The binder covers a surface of strands and adjoining loops on a WYL domain-containing protein from Bacillaceae. It is a minibinder of 77 residues that meets this surface with its first two helices.

Target sequence: MVGLLNKSLYEKEKIMIYYIDSDGKVSQRIIRVVGIDEEKVLAYCYYRKQVRSFKLENILSCGQIKRSVGA

Starting binder sequence: SLIANAARFIAVATLIFSAGMKSRLSIRATRRAIKRFLRRIDRRLKTASGSERRELRRLRRMLIRLDRRWERAQRAQ

Here is the predicted structure of the unmutated complex.
Amino acid sequence: MVGLLNKSLYEKEKIMIYYIDSDGKVSQRIIRVVGIDEEKVLAYCYYRKQVRSFKLENILSCGQIKRSVGA
Amino acid sequence: SLIANAARFIAVATLIFSAGMKSRLSIRATRRAIKRFLRRIDRRLKTASGSERRELRRLRRMLIRLDRRWERAQRAQ
């Protein structure tokens, strides 16, 4: 997980995360990491088109976004 | 709703586990979320009846089983 977050930060690449909010709602987010510290990730959220803070403890998983699969 | 959120969470956490996308942080986040859902379900069960009670009990059982699976992954760290 942290490796992919750092990769997004340094290579300015999109990644996917599963995030759980305070209400317990799980969502999939496409982000580009702008900063990382011990407690949170500051990232541009493509759907919201703004920079947001994501608590590390609420990131359930992250993954690479694959190139188009042809359709 | 609590039922919808719990069901979606279980589906996502199961998918993460099956895909091998577990990390130390992911395990901690997931287990913390399971415990939070269990507390909320137990609270709601005090007043639930009928089909809501049956669904809440089903989700509780699934969450307990899920937590044991993730606990084993945590111990393997």

All structures and outcomes described here are computed predictions, and none comes from an experiment.

At the outset, the binder's first helix lays F9, V12 and I16 over a largely hydrophobic patch formed by target Y18, I20, V26 and L60, while N5 and R8 hydrogen-bond to the target backbone. Its second helix reaches target L60, E57 and the stretch from I20 to G24. Every mutation is in the binder, and each mutant is compared with the parent sequence, meaning the best design so far.

Binder S26, in the second helix, hydrogen-bonds to the backbone of target L60. With S to F at position 26, which is predicted to bind more strongly, mutant or parent?

Result: The parent, by a wide margin. The mutant has no reliably modelled placement on the target. Phenylalanine lacks the hydroxyl for that bond and is probably too bulky for the space.

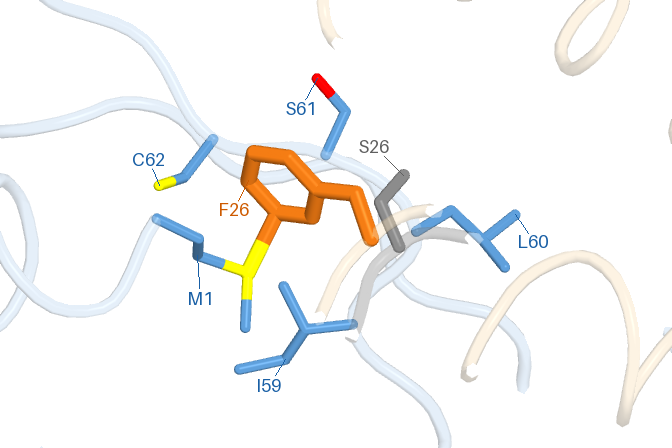
S to F at position 26 beside target M1 and I59 to C62, with the old side chain gray, the new one orange and target residues blue. Only one of the repeated predictions is pictured each time, with dashes for its possible hydrogen bonds; the discussion ignores those that don't recur across predictions.

Binder R32 forms a salt bridge with target E57, and binder A33 grazes target I20. Does R to E at position 32, with A to G at position 33, weaken or strengthen the predicted association?

Result: It weakens it greatly, leaving the binding arrangement uncertain. Glutamate may repel target E57 and glycine may loosen the helix, but this mutant cannot separate the two effects.

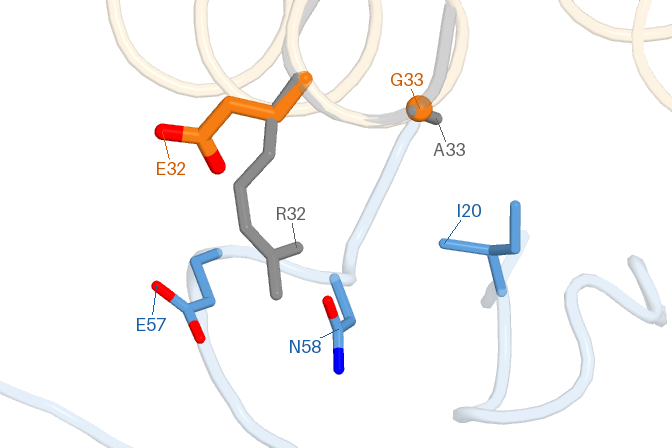
R to E at position 32 and A to G at position 33, laid onto the parent's pose near target I20, E57 and N58.

Binder F37 rests against target I20 and G24. What is the call on F to Y at position 37: keep, cut or indifferent?

Result: Cut; predicted binding worsens. The tyrosine hydrogen-bonds to the backbone of target G24 but leaves I20. Binder M21 and L25 gain contacts with target S61 and L56, respectively, while binder N5 loses its hold on target D23 and G24. Accommodating the hydroxyl may shift the binder, so that a new hydrogen bond comes at a net cost.

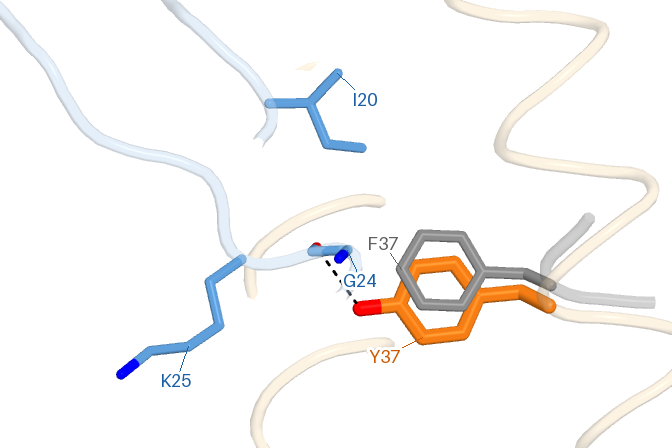
F to Y at position 37, with target I20, G24 and K25.

Binder R36 lightly brushes target D21, S22 and G24, and binder R40 hydrogen-bonds to the backbone of target S22 and D23. How does predicted affinity change with R to T at position 36 and R to Y at position 40?

Result: It falls steeply, and no dependable complex emerges. Long, positive side chains plausibly suit this acidic turn of the target, though neither mutation can be blamed alone.

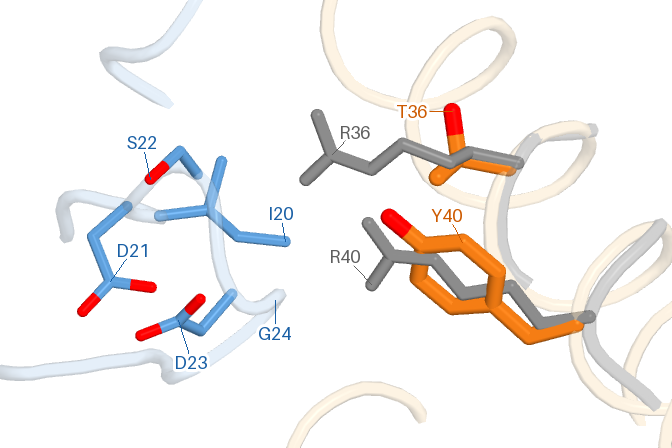
R to T at position 36 and R to Y at position 40, laid onto the parent's pose near target I20 to G24.

Binder A29 only skims target E57, I59 and L60, and binder T30 skims L60. Does A to I at position 29, with T to I at position 30, weaken predicted binding?

Result: No, it strengthens it, and this mutant becomes the parent sequence. Binder I29 now sits against target E57, N58, I59 and L60, and binder I30 against L60. Binder L15 also gains contact with target Y18. The larger hydrophobic side chains probably fill loosely packed space around target L60, with the credit belonging to the pair.

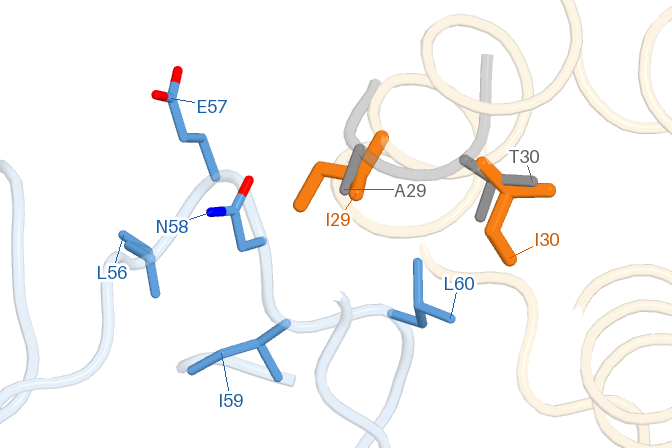
A to I at position 29 and T to I at position 30, with target L56 to L60.

Binder R8 lies against target V26 and hydrogen-bonds to its backbone, while binder S26 bonds to the backbone of target L60. Is R to L at position 8, with S to A at position 26, expected to enhance or reduce affinity?

Result: It is expected to reduce it sharply, and the binder's placement becomes unreliable. Neither new side chain can form a hydrogen bond, so the loss of either bond, or both, could be responsible.

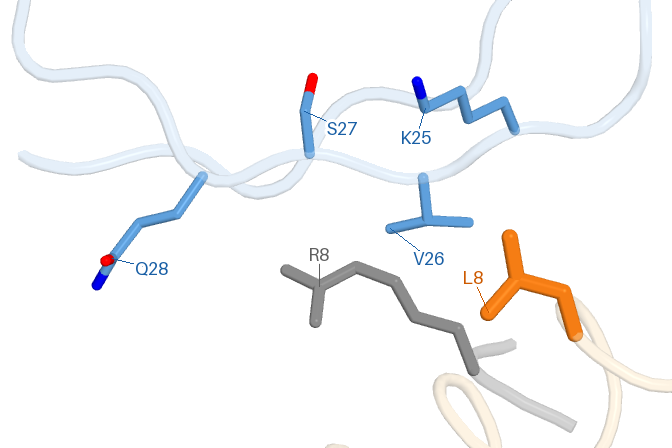
R to L at position 8, with target K25 to Q28.

R to T at position 8 replaces, on its own, the arginine that touches and bonds to target V26. Which is predicted to bind more strongly, mutant or parent?

Result: Neither; they look equivalent. Threonine hardly reaches target V26, so the arginine's bond appears dispensable. This casts suspicion on position 26 in the previous mutant, although leucine at position 8 is not tested alone.

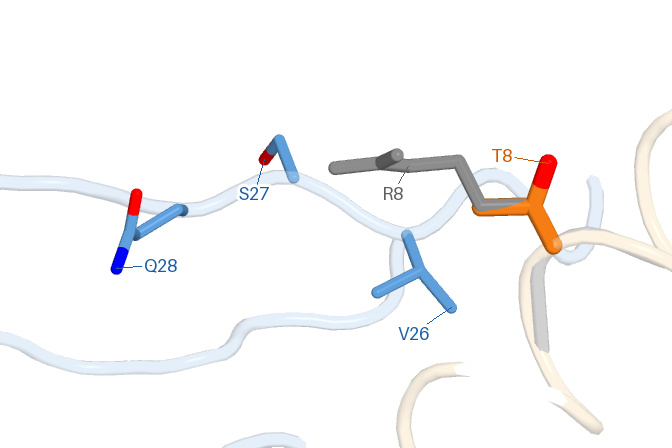
R to T at position 8, with target V26, S27 and Q28.

Binder A6, in the first helix, makes no lasting contact with the target. Does A to V at position 6 weaken or strengthen the predicted association?

Result: It does neither, and the parent stands. Valine also stays clear of the target. Contacts of binder N5 with target K25 and binder L15 with target Y18 drop away at no evident cost.

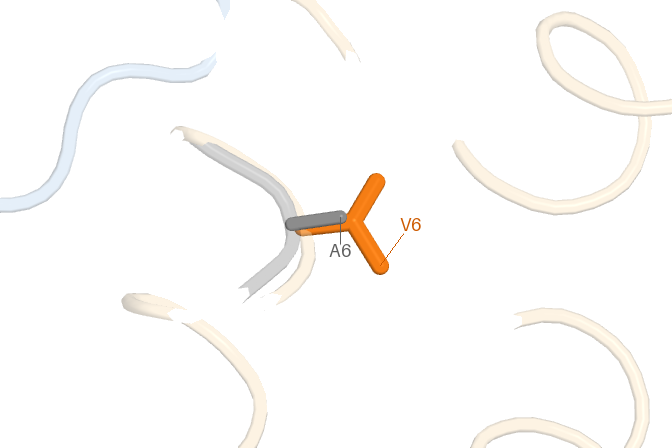
A to V at position 6, with no target residue close enough to draw.

In the current parent, binder F37 leans on target G24. Is F to A at position 37 one to keep, to cut or to be indifferent about?

Result: Indifferent; predicted binding is flat. Alanine loses touch with the target, binder L15 leaves target Y18, and binder R40 loses its bond to target D23. The ring apparently contributes little here, which suggests that tyrosine's earlier penalty comes from a poorly accommodated hydroxyl.

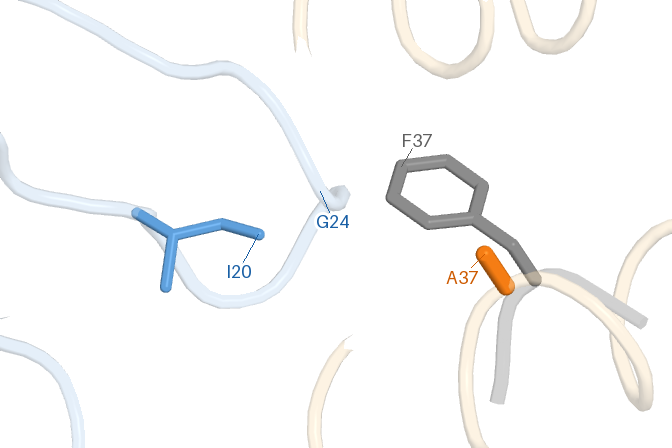
F to A at position 37, with target I20 and G24.

Binder R32 now lies along target E57, forms a salt bridge with it, and hydrogen-bonds to its backbone and to target N58. What happens to predicted affinity with R to E at position 32 alone?

Result: It falls a long way. Glutamate keeps no stable target contact, and binder I29 parts from target N58. Charge reversal is damaging even without the glycine at position 33, probably because it replaces a network of polar bonds with repulsion from target E57.

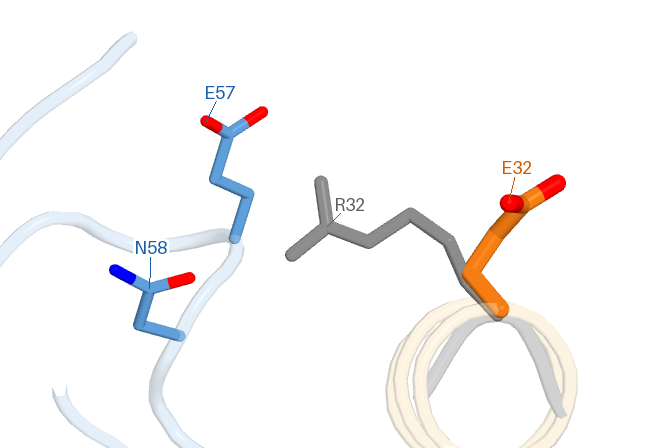
R to E at position 32, with target E57 and N58.

Binder S23, in a loop, just brushes target M1, and binder I29 covers target E57 to L60. Does S to D at position 23, with I to V at position 29, weaken predicted binding?

Result: No, it looks unaffected, and neither mutation is carried forward. The aspartate touches target M1 and bonds to its backbone, while valine gives up target I59 but retains the other contacts. Both mutations may be harmless, or a gain may offset a loss.

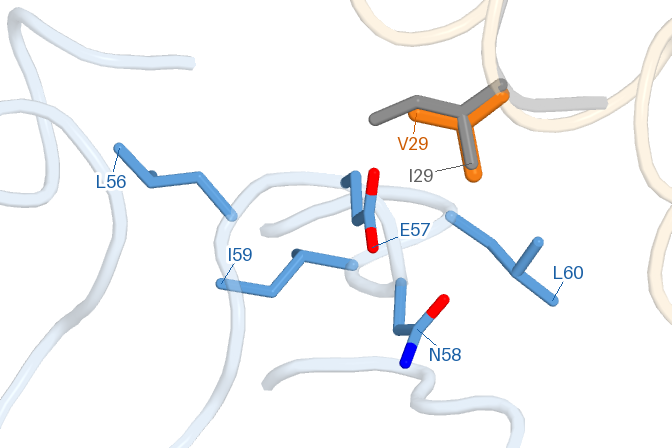
I to V at position 29, with target L56 to L60.

R to D at position 32 puts a short acidic side chain in place of the arginine that holds target E57 and N58. Is it expected to enhance or reduce affinity?

Result: It is expected to reduce it. Aspartate finds no lasting partner, and binder R40 loses its bond to target S22. The penalty is plain but smaller than glutamate's, perhaps because the shorter side chain keeps its charge farther from target E57.

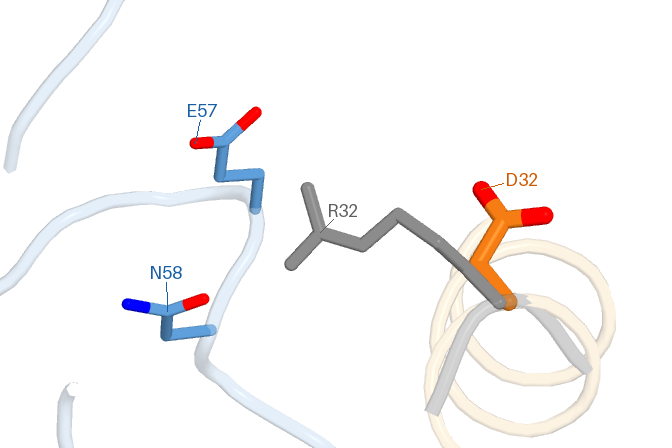
R to D at position 32, with target E57 and N58.

S to T at position 26 adds a methyl group to the serine that bonds to the backbone of target L60. Does the prediction favor mutant or parent?

Result: The parent is predicted to bind more strongly. Despite its hydroxyl, threonine loses the bond and only grazes target M1 and L60. Binder L15 and I16 leave target Y18, and binder I29 leaves target N58, although binder R36 gains a bond to target S22. The branched side chain probably cannot fit where serine does.

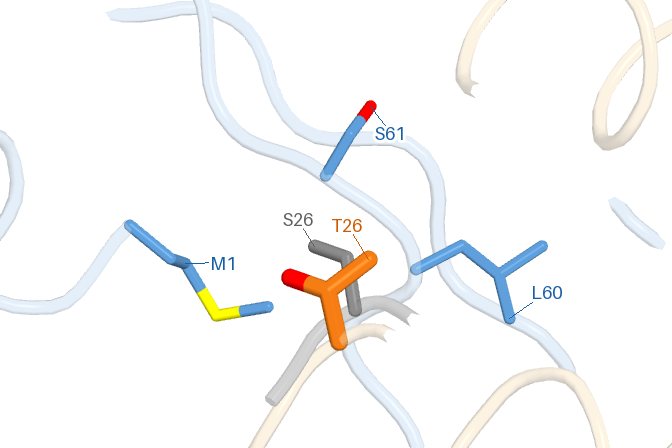
S to T at position 26, with target M1, L60 and S61.

R to M at position 8 exchanges the arginine bonded to target V26 for a long, uncharged side chain. Does it weaken or strengthen the predicted association?

Result: It does neither, so arginine stays. Methionine makes only glancing contact with target V26, and binder L15 slips off target Y18. As with threonine, the position seems to need neither the charge nor the hydrogen bond.

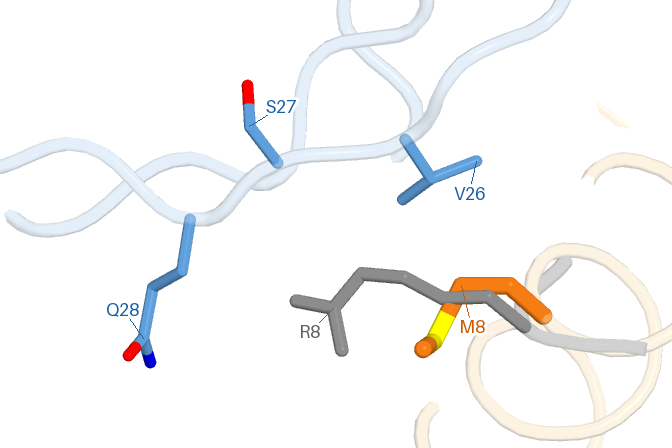
R to M at position 8, with target V26, S27 and Q28.

Binder S26 bonds to the backbone of target L60, and binder I29 spans target E57 to L60. For S to H at position 26 with I to V at position 29, is the call keep, cut or indifferent?

Result: Cut; predicted binding is much worse. Histidine presses against target M1 and S61 without the bond to L60. Valine retains only target E57 and L60, and binder L15 leaves target Y18. Histidine is the likelier cause, since valine appears in an earlier neutral mutant, but neither is tested alone.

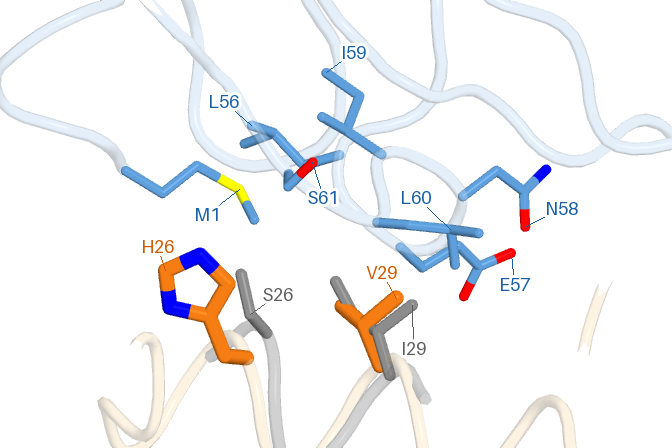
S to H at position 26 and I to V at position 29, with target M1 and L56 to S61.

Binder L15 touches target Y18, and binder R32 engages target E57 and N58. How does predicted affinity respond to L to N at position 15 with R to K at position 32?

Result: It drops heavily. Asparagine makes no lasting target contact, lysine scarcely reaches target E57, and binder I29 loses target N58. Lysine keeps the charge but may be unable to reproduce arginine's spread of hydrogen bonds. A polar residue at position 15 could also be costly, so the cause remains open.

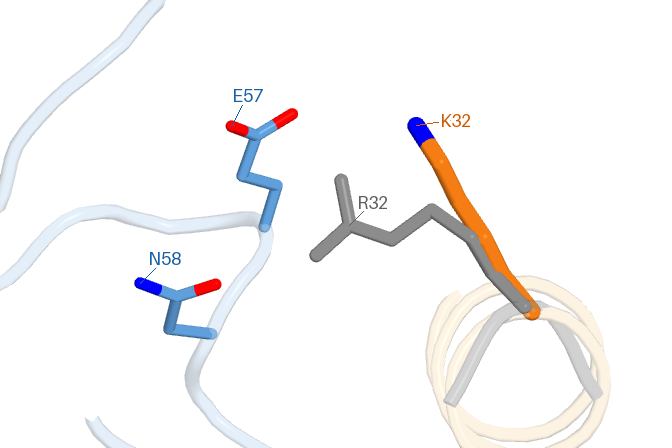
R to K at position 32, with target E57 and N58.

Binder K22 sits in the loop between the first two helices, without a persistent target contact. Does K to Y at position 22 weaken predicted binding?

Result: No, it strengthens it, and this mutant becomes the parent sequence. Tyrosine also makes no persistent contact with the target, so the contacts do not explain the gain.

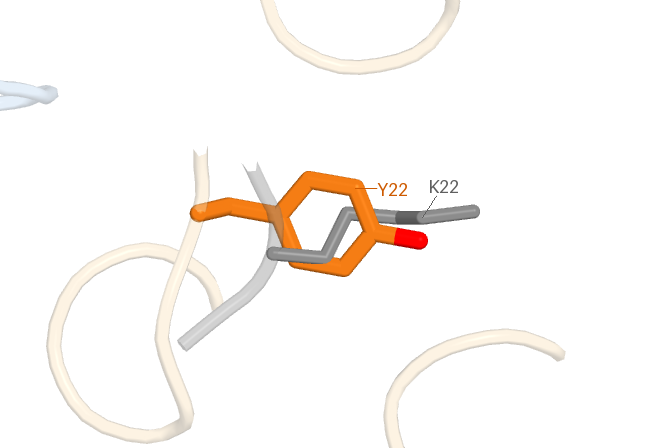
K to Y at position 22, with no target residue close enough to draw.

Binder G50 lies in a loop and has no regular contact with the target. Is G to S at position 50 expected to enhance or reduce affinity?

Result: It is expected to do neither, and glycine stays. Serine likewise remains off the interface, which is consistent with the lack of effect.

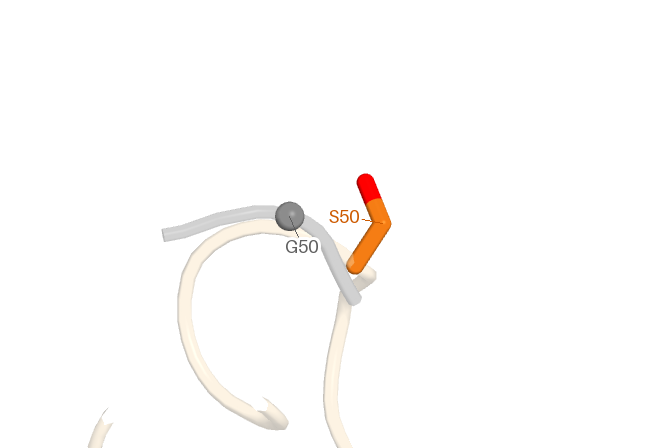
G to S at position 50, with no target residue close enough to draw.

The best design overall carries K to Y at position 22, A to I at position 29 and T to I at position 30. It is predicted to bind far better than the starting design, with a confidently modelled interface.

Final binder sequence: SLIANAARFIAVATLIFSAGMYSRLSIRIIRRAIKRFLRRIDRRLKTASGSERRELRRLRRMLIRLDRRWERAQRAQ

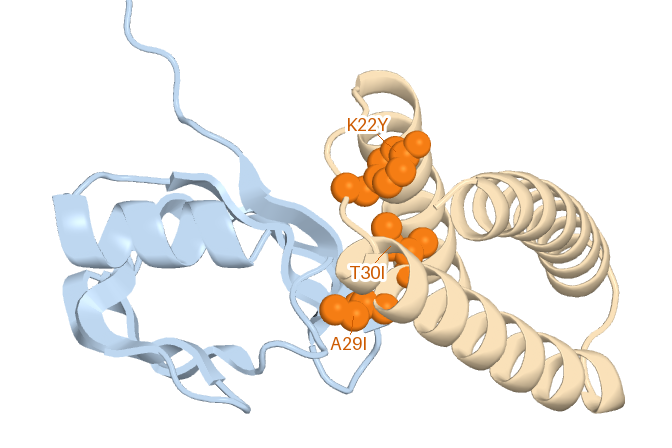
The final complex, with the target pale blue, the binder pale orange and the side chains that differ from the start as orange spheres.

Against this target, the predictions favor a binder that surrounds target L60 with hydrophobic side chains and holds the neighboring backbone and acidic loop with well-fitted polar ones. Binder F9, V12 and I16 cover the patch of target Y18, I20, V26 and L60, though they are never mutated here. Isoleucines at binder positions 29 and 30 together extend the packing around target L60 and the loop before it.

The polar preferences are narrow. Binder position 26 favors serine, small and unbranched, for its bond to the backbone of target L60; every mutant that replaces it fares worse, even with threonine. Position 32 favors arginine facing target E57 and N58. Acidic residues there are best avoided, and lysine cannot be assumed to substitute. The arginines at binder positions 36 and 40, beside the target's acidic turn, are safer left in place, since replacing them together is costly.

There is more freedom at binder position 8, which accepts threonine or methionine, and at position 37, which accepts alanine but disfavors tyrosine. The predictions also favor tyrosine at binder position 22, for reasons the interface does not reveal.